User: This site on an endonuclease subunit mixes hydrophobic side chains with charges, amides and exposed backbone. How does a 79-residue minibinder cover the greasy parts while satisfying the polar ones?

Target: MKNNYRIFENNVVIFLKRKNGEILETVIDLQDFQKANEYKGTWYALRDPKSGKFYVYGNLYISKGKRRGIKLHRWLMGEPCGFVIDHINHDTLDNRRVNLRAVKQRANIQNSLKPLKTNKSGFRGVSWDESSNKWRAQISINKKVINLGRFSSKQKAHAVYLKAKKKYHKEGVIS

Starting binder: SPEEILEKQAEKIRKEFKSEAMVRKYKILGNVLISEGATEEQLEAYFKEVLKALRKGASNEDQHEIFQKFLEEIKKENQ

Folding the sequences together gives this model.
């Protein structure tokens, strides 16, 4: 990688310089430094318009005129086919292993996301239920949608979603 | 092999400083240098400078600067 960085204890802080001169930081485990450094370009931060949060991106050269976007947290976890890599504490610049979780992707997630194309909540598993004027929490396990309830606060609905997500994952984070 | 040199140098750190955290750190950093194409001679030179600095009570910043210097030199030579 071409980024400036600082090694501190068991962590590496990677500096993410933006075009406006702002410098953001991401933190990774020291054990992941080699993998982060295998990327030969510059890691950069982009704000995701849906969540408003910064994610760390790279741009892999594939061939003449072809490039592939990569995300640092996925890169560190080995870009597992069929898995989504989540940030447990919702800090998308905290890319330490303790904050990363691999979740198996649902078989028809592309098709099931059509009703959720405009997720106004900004939280996974949480949507506005117009009939009740409440936030609905839902989780999909093995192609089955489980209704977790409806709540007046989207934050509470998301907390219930996270609790259910943790419950349906086996103990031990995929390492 | 570079890997054998790394293990030998890591054992020197273990014996002299008695810190498993420091051993783990320098094994990781040594493997980063190997992955960038460090030769046995470059690894030996790195650890020689590291051991000299650690014996003098080098700060975390001093240790970082040593690593950064060697990583950049190795990258430059391998283009």
């Amino acid at each position: 990688m071409k980024n400036n960085y600082r090694i501190f204890e068991n962590n590496v802080v990677i500096f993410l310089k933006r075009k406006n001169g702002e410098i953001l930081e991401t933190v990774i485990d020291l054990q992941d430094f080699q993998k982060a450094n295998e990327y030969k370009g510059t890691w950069y931060a982009l704000r995701d318009p849906k969540s408003g949060k910064f994610y760390v991106y790279g741009n892999l050269y594939i061939s003449k005129g072809k490039r592939r976007g990569i995300k640092l947290h996925r890169w560190l976890m080995g870009e597992p086919c069929g898995f989504v890599i989540d940030h447990i504490n919702h800090d998308t610049l905290d890319n330490r292993r303790v904050n990363l979780r691999a979740v198996k992707q649902r078989a028809n997630i592309q098709n099931s996301l059509k009703p959720l194309k405009t997720n106004k909540s900004g939280f996974r598993g949480v949507s506005w239920d117009e009939s009740s004027n409440k936030w609905r929490a839902q989780i999909s396990i093995n192609k089955k949608v489980i209704n977790l309830g409806r709540f007046s606060s989207k934050q509470k609905a998301h907390a219930v979603y996270l609790k259910a997500k943790k419950k349906y994952h086996k103990e031990g984070v995929i390492s | 092999s570079p890997e054998e040199i790394l293990e030998k140098q890591a054992e020197k750190i273990r014996k002299e400083f008695k810190s498993e955290a420091m051993v783990r750190k320098y094994k990781i950093l040594g493997n980063v240098l190997i992955s960038e194409g460090a030769t046995e001679e470059q690894l030996e030179a790195y650890f020689k400078e590291v051991l000299k600095a650690l014996r003098k009570g080098a700060s975390n910043e001093d240790q970082h600067e040593i690593f950064q210097k060697f990583l950049e030199e190795i990258k430059k030579e391998n283009q």

Expert: It uses two helices. On binder helix 2, K25, I28, V32 and S35 lie along target L30, Q31 and Q34, while E36 pairs with target N37 and K40. On helix 4, H64 hydrogen-bonds to the target's strand backbone at Y5, and F67 rests against target Y5, I7 and F33. All structures and binding outcomes here are computed, not measured.

User: Characterise the binding outcome of the binder variant I28V/E61W/L71K.

Expert: Predicted binding is severely impaired, with no reliable pose. Valine shortens a side chain that meets target L30 and Q31, while W61 adds bulk near target R6 and K71 a charge near target Y5. Any could contribute.

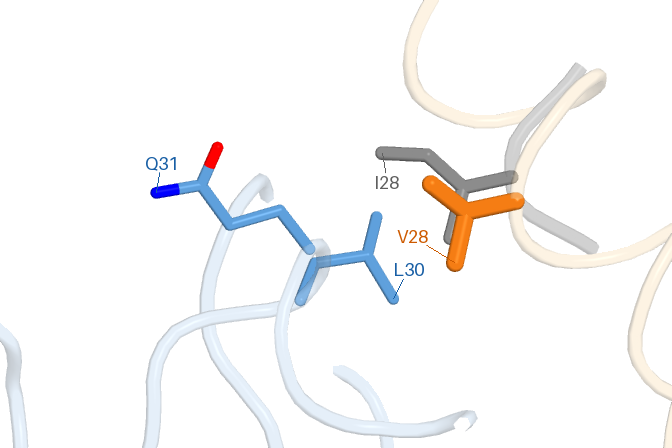
I28V beside target L30 and Q31, with the old side chain gray, the new one orange and target residues blue. Dashes in these pictures mark polar contacts in a single prediction; the description keeps to bonds found in a majority of the models.

User: Does K25A/N31Q make the binder less sticky?

Expert: Yes, far less sticky in the model, which cannot place it confidently. Binder K25 lies against target L30, whereas N31 only grazes target Q34. Losing lysine's long hydrocarbon stem may uncover that leucine.

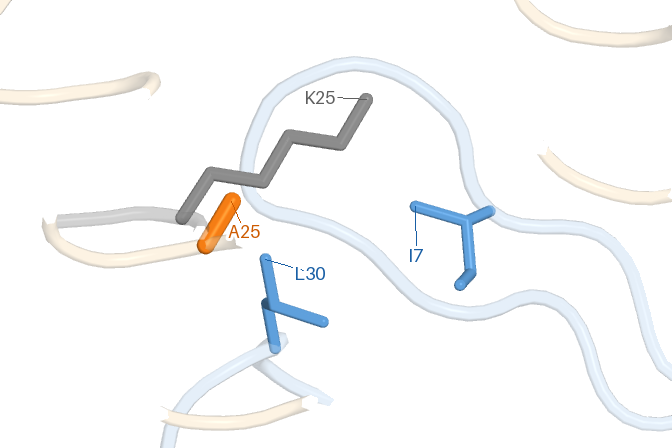
K25A with target I7 and L30.

User: Compared with the parent, the best design so far, does R24Q/E61Q/H64M/K75S improve binding?

Expert: No, predicted binding declines sharply, and the pose is uncertain. Methionine cannot replace H64's hydrogen bond to the target backbone, and serine probably falls short of K75's partners, target M1 and N37. Binder R24 and E61 have little contact to lose.

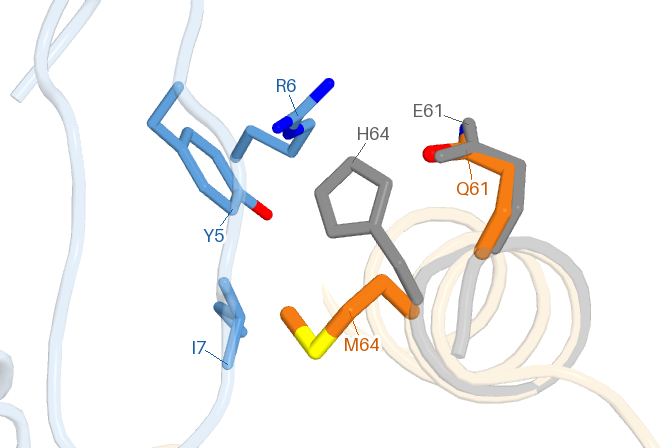
H64M/E61Q laid onto the parent's pose, near target Y5, R6 and I7.

User: What is the outcome of I28T/E36D/E77D?

Expert: Heavily impaired binding is predicted, without a dependable pose. Threonine brings a hydroxyl toward target L30, and aspartate shortens the acid reaching target N37 and K40. Binder E77 has no lasting target contact. The cause is unresolved.

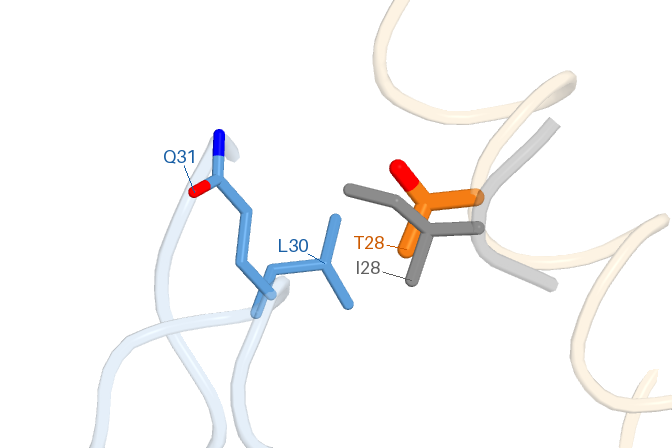
I28T with target L30 and Q31.

User: Is E36D/N60E/E61D less sticky?

Expert: No, it is predicted to be stickier, and becomes the parent. Where N60 only brushes target F8 and E9, E60 packs against both and hydrogen-bonds to the latter's backbone, plausibly through its longer reach. Binder D36 keeps the links to target N37 and K40. D61 gives up a faint contact with target R6, which gains a salt bridge to binder E65.

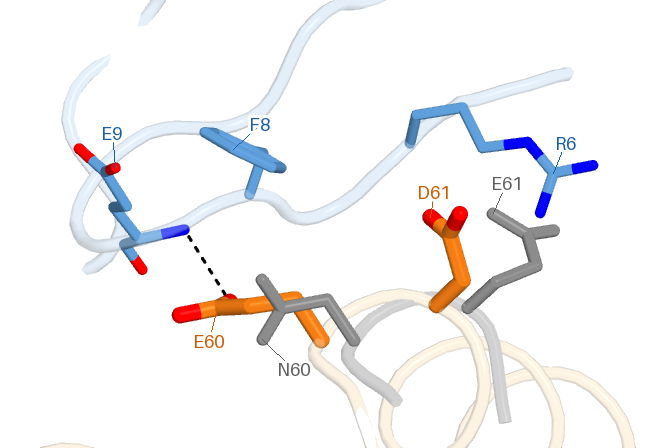
N60E/E61D with target R6, F8 and E9.

User: Does L29Q/F67Y improve on this parent?

Expert: No, modelled binding falls steeply, leaving no trustworthy pose. Binder L29 and F67 both cover target I7 and F33. Each substitution adds a polar group, which is probably costly to bury in that hydrophobic patch.

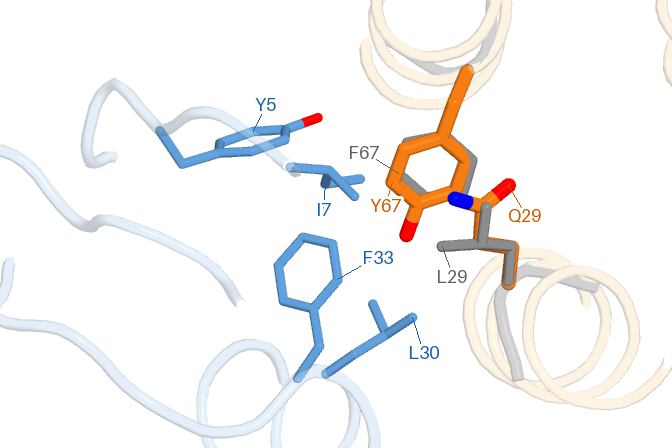
L29Q/F67Y laid onto the parent's pose, near target Y5, I7, L30 and F33.

User: Characterise binding for L29M/S35D/F67I.

Expert: It is predicted to be greatly impaired, with no settled placement. Positions 29 and 67 stay hydrophobic but change shape, so greasiness alone may not suit target I7 and F33. The new charge beside target Q34 could also be responsible.

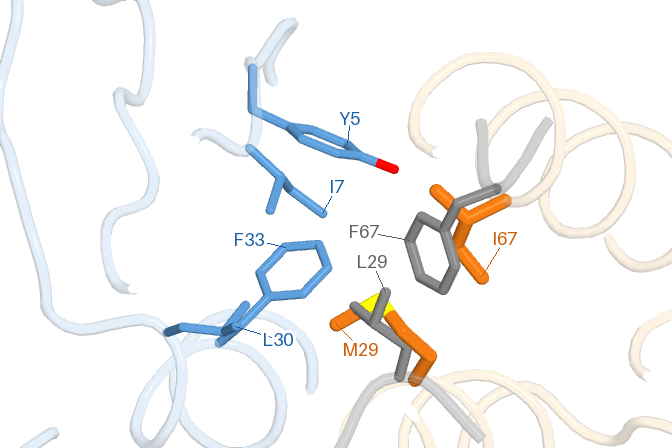
L29M/F67I with target Y5, I7, L30 and F33.

User: Does I28L/D36L/Q68F reduce stickiness?

Expert: Yes, drastically in the prediction, and no clear pose emerges. Leucine cannot make D36's hydrogen bond and salt bridge to target N37 and K40. The other substitutions shift branching against target L30 and add a ring near target Y5, so the blame cannot be assigned.

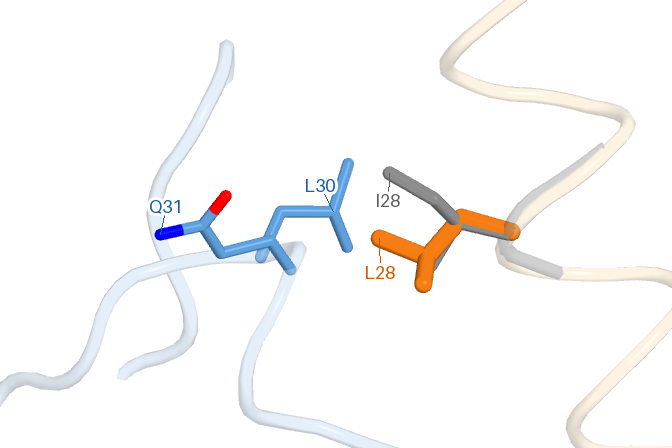
I28L laid onto the parent's pose, beside target L30 and Q31.

User: Does V23T/V32L/S35G bind better than the parent?

Expert: No, computed binding is far worse, with placement uncertain. Binder V32 and S35 both lean on target Q34, while V23 makes no steady contact. Leucine may fit differently, and glycine removes a side chain and may loosen the helix.

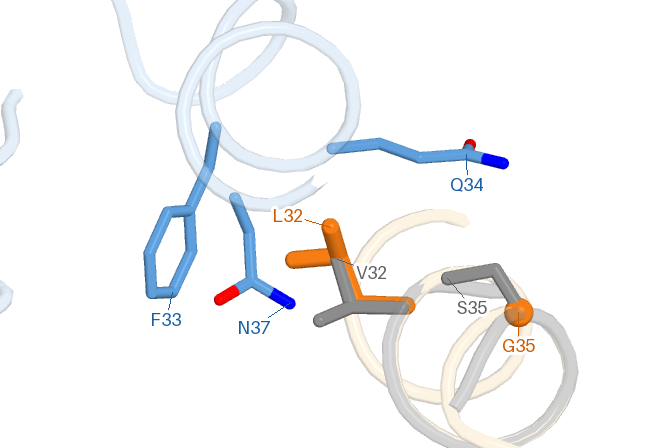
V32L/S35G laid onto the parent's pose, near target F33, Q34 and N37.

User: How does I28A/D36F fare?

Expert: Predicted binding is impaired. A28 hardly reaches target L30 and loses Q31. F36 lies against target Q34 and N37 but forfeits the hydrogen bond and salt bridge. Elsewhere, binder S35 leaves target Q34, E60 leaves target F8, and H64 loses a backbone bond at target I7. The ring apparently cannot repay these losses.

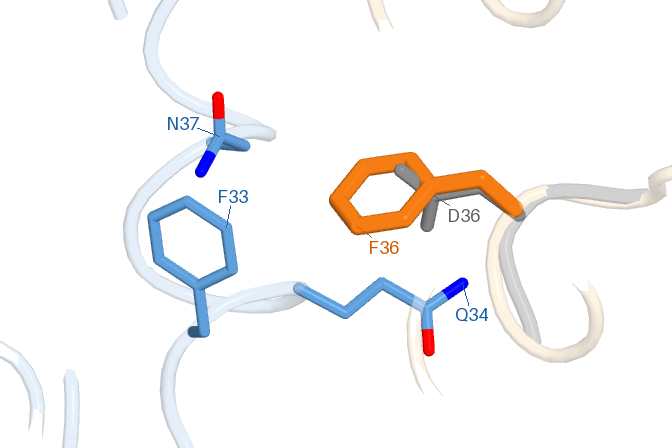
D36F with target F33, Q34 and N37, the parent laid onto the new pose.

User: Is I28T/L71M less sticky?

Expert: No, it is modelled as stickier and is carried forward. T28 keeps target L30 but drops Q31, and M71 adds a light touch on target N37 to that on Y5. Binder S35 loses its packing on target Q34, and K75 its bond to target N37, so contacts do not explain the gain. T28 and D36 also occur in I28T/E36D/E77D, suggesting that its result reflects E77D or the different background.

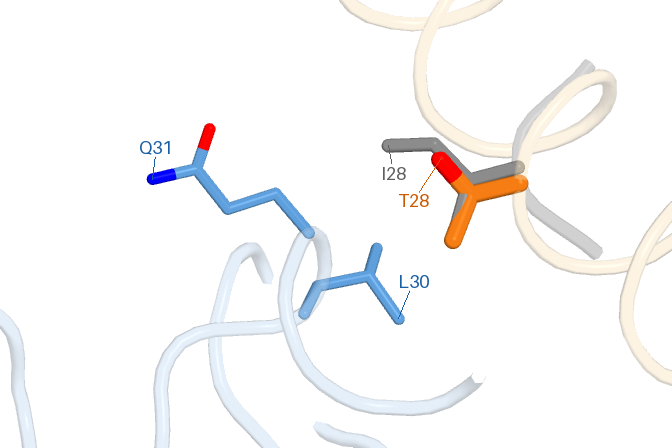
I28T beside target L30 and Q31.

User: Does T28L/V32I/D36E/Q68M improve on that?

Expert: Yes, predicted binding improves, making this the parent. L28 covers both target L30 and Q31, I32 retains target F33 and Q34, and M68 settles against target Y5, which glutamine only skims. Binder A21, R24 and K25 gain contacts with target N10, Q31 and E9, respectively.

Broader coverage may outweigh the losses: E36 gives up its polar bonds, binder L29 and F67 leave target F33, and F67 also leaves target Y5. Leucine's acceptance at 28 suggests that I28L/D36L/Q68F suffers from its other substitutions or its background.

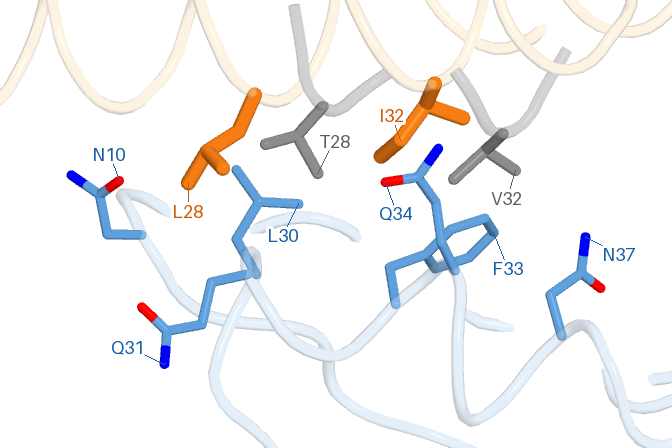
T28L/V32I with target L30, Q31, F33 and Q34.

User: Characterise the outcome of A21Y/E60K.

Expert: Binding is predicted to be badly impaired, with no credible pose. Lysine might seem suited to target E9, whose charge lies close to binder E60, but it cannot accept a backbone hydrogen bond as glutamate can. Tyrosine may also crowd the spot where A21's backbone bonds to target N10.

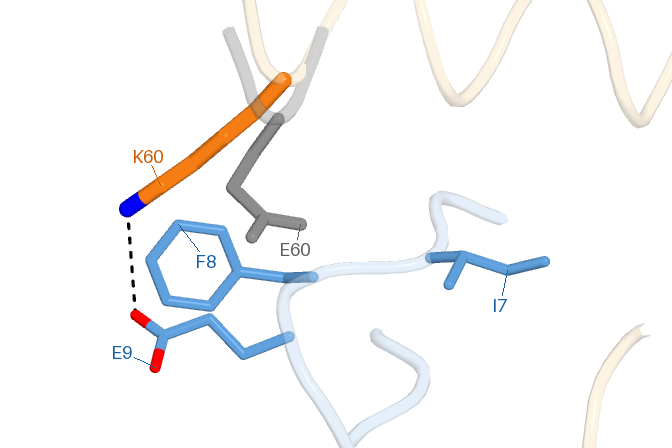
E60K with target I7, F8 and E9.

User: Does R24G/K25L/L29V lose stickiness?

Expert: Yes, a great deal in the model, and its placement is unresolved. Glycine removes R24's hydrogen bond to target Q31, leucine replaces the lysine lying across target E9 and L30, and valine shortens the reach toward target I7 and L30. Together they probably unseat helix 2.

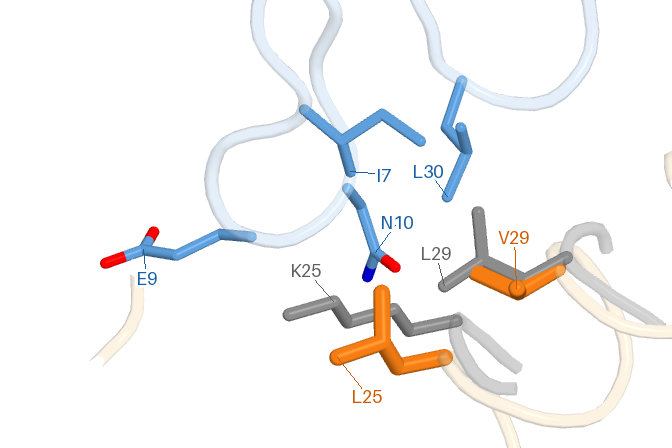
K25L/L29V with target I7, E9, N10 and L30.

User: Is binding better with L29M/D61N/F67H?

Expert: No, it is expected to decline sharply, with no firm pose. In this parent, D61 forms a salt bridge with target R6, which neutral asparagine cannot keep. Flexible methionine and polar histidine may also cover target I7 less well than L29 and F67.

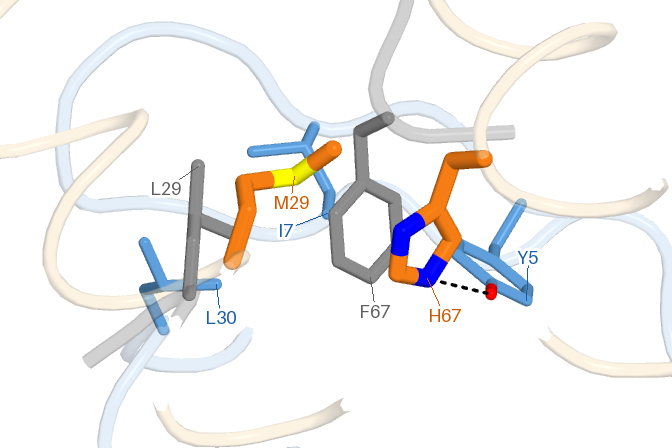
L29M/F67H with target Y5, I7 and L30.

User: What happens with E60R/D61T/H64R?

Expert: Predicted binding is strongly impaired, and the pose is indeterminate. The variant removes the acid paired with target R6 and replaces side chains bonded to the target backbone at Y5, I7 and E9. Added positive charge may also repel target R6.

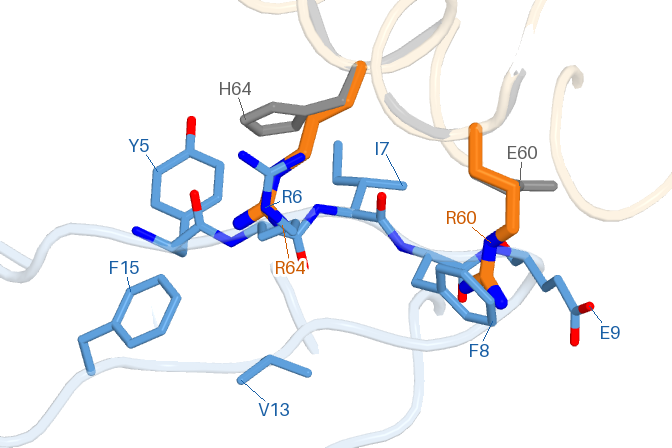
E60R/H64R laid onto the parent's pose, along target Y5 through E9.

User: Is A21R/E60Y less sticky?

Expert: Yes, much less by prediction. Y60 still packs against target F8 and E9, and hydrogen-bonds to the latter. However, R21 loses the backbone bond to target N10, only grazing that loop, and binder K25 comes off target L30. The trouble may lie on helix 2, though neither substitution is isolated.

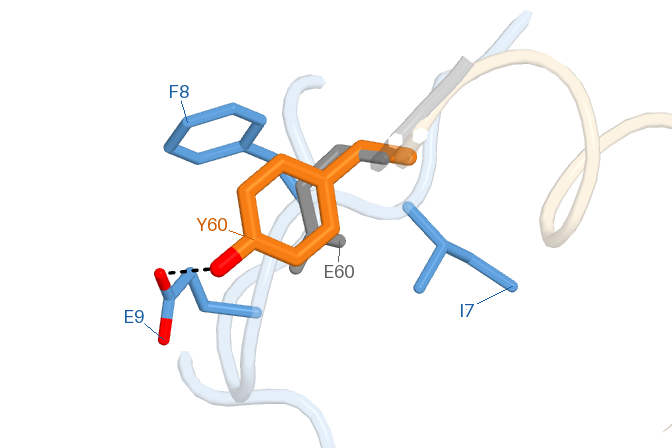
E60Y with target I7, F8 and E9.

User: Does K25R/L28I/N31K/D61E improve on the parent?

Expert: No, computed binding drops heavily, without a convincing pose. R25 and I28 reshape the surface meeting target L30, E61 lengthens the acid paired with target R6, and K31 adds charge near target Q34. Preserving chemical class may not preserve fit.

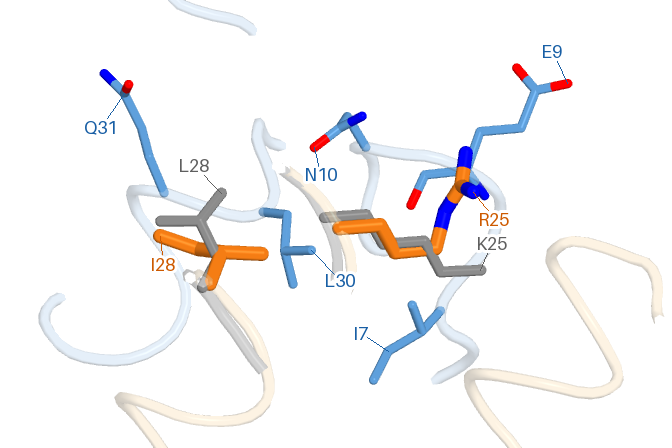
K25R/L28I laid onto the parent's pose, near target E9, N10, L30 and Q31.

User: Which design is best overall?

Expert: The one produced by T28L/V32I/D36E/Q68M: SPEEILEKQAEKIRKEFKSEAMVRKYKLLGNILISEGATEEQLEAYFKEVLKALRKGASEDDQHEIFMKFMEEIKKENQ

It differs from the start by I28L/V32I/N60E/E61D/Q68M/L71M, with position 36 back at glutamate. Its predicted binding is far better than the starting design's, and its interface is modelled confidently.

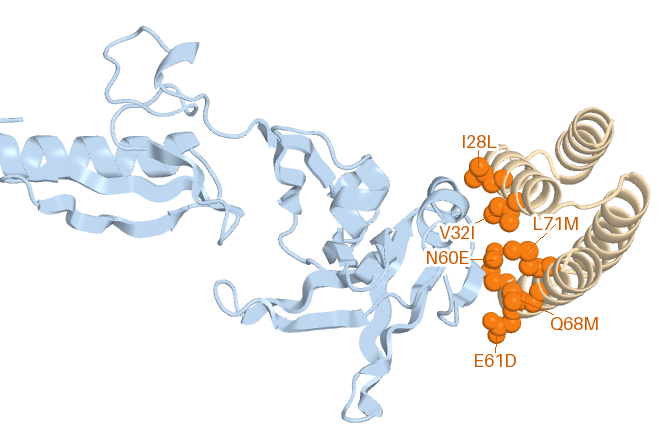
The final complex, target pale blue and binder pale orange, with side chains that differ from the start as orange spheres.

User: What does this target want from a binder?

Expert: The predictions favor a fitted hydrophobic centre. Aliphatic L28, L29 and I32 on the binder cover target I7, L30 and F33, while aromatic F67 and flexible M68 and M71 meet target I7, Y5 and F33.

Around it, they favor specific polar partners: binder H64 and E60 bonding to the target backbone, a short acid at 61 for target R6, and R24 and S35 for target Q31 and Q34. Small A21 and long K25 hold target N10 through their backbones. Position 36 is acidic in every parent, although its salt bridge is absent from the best design.

Because substitutions come in groups, the warnings are inferences: avoid polar or reshaped side chains at binder 29 and 67, bulk at 21, positive charge at 60, and replacing K25 or H64.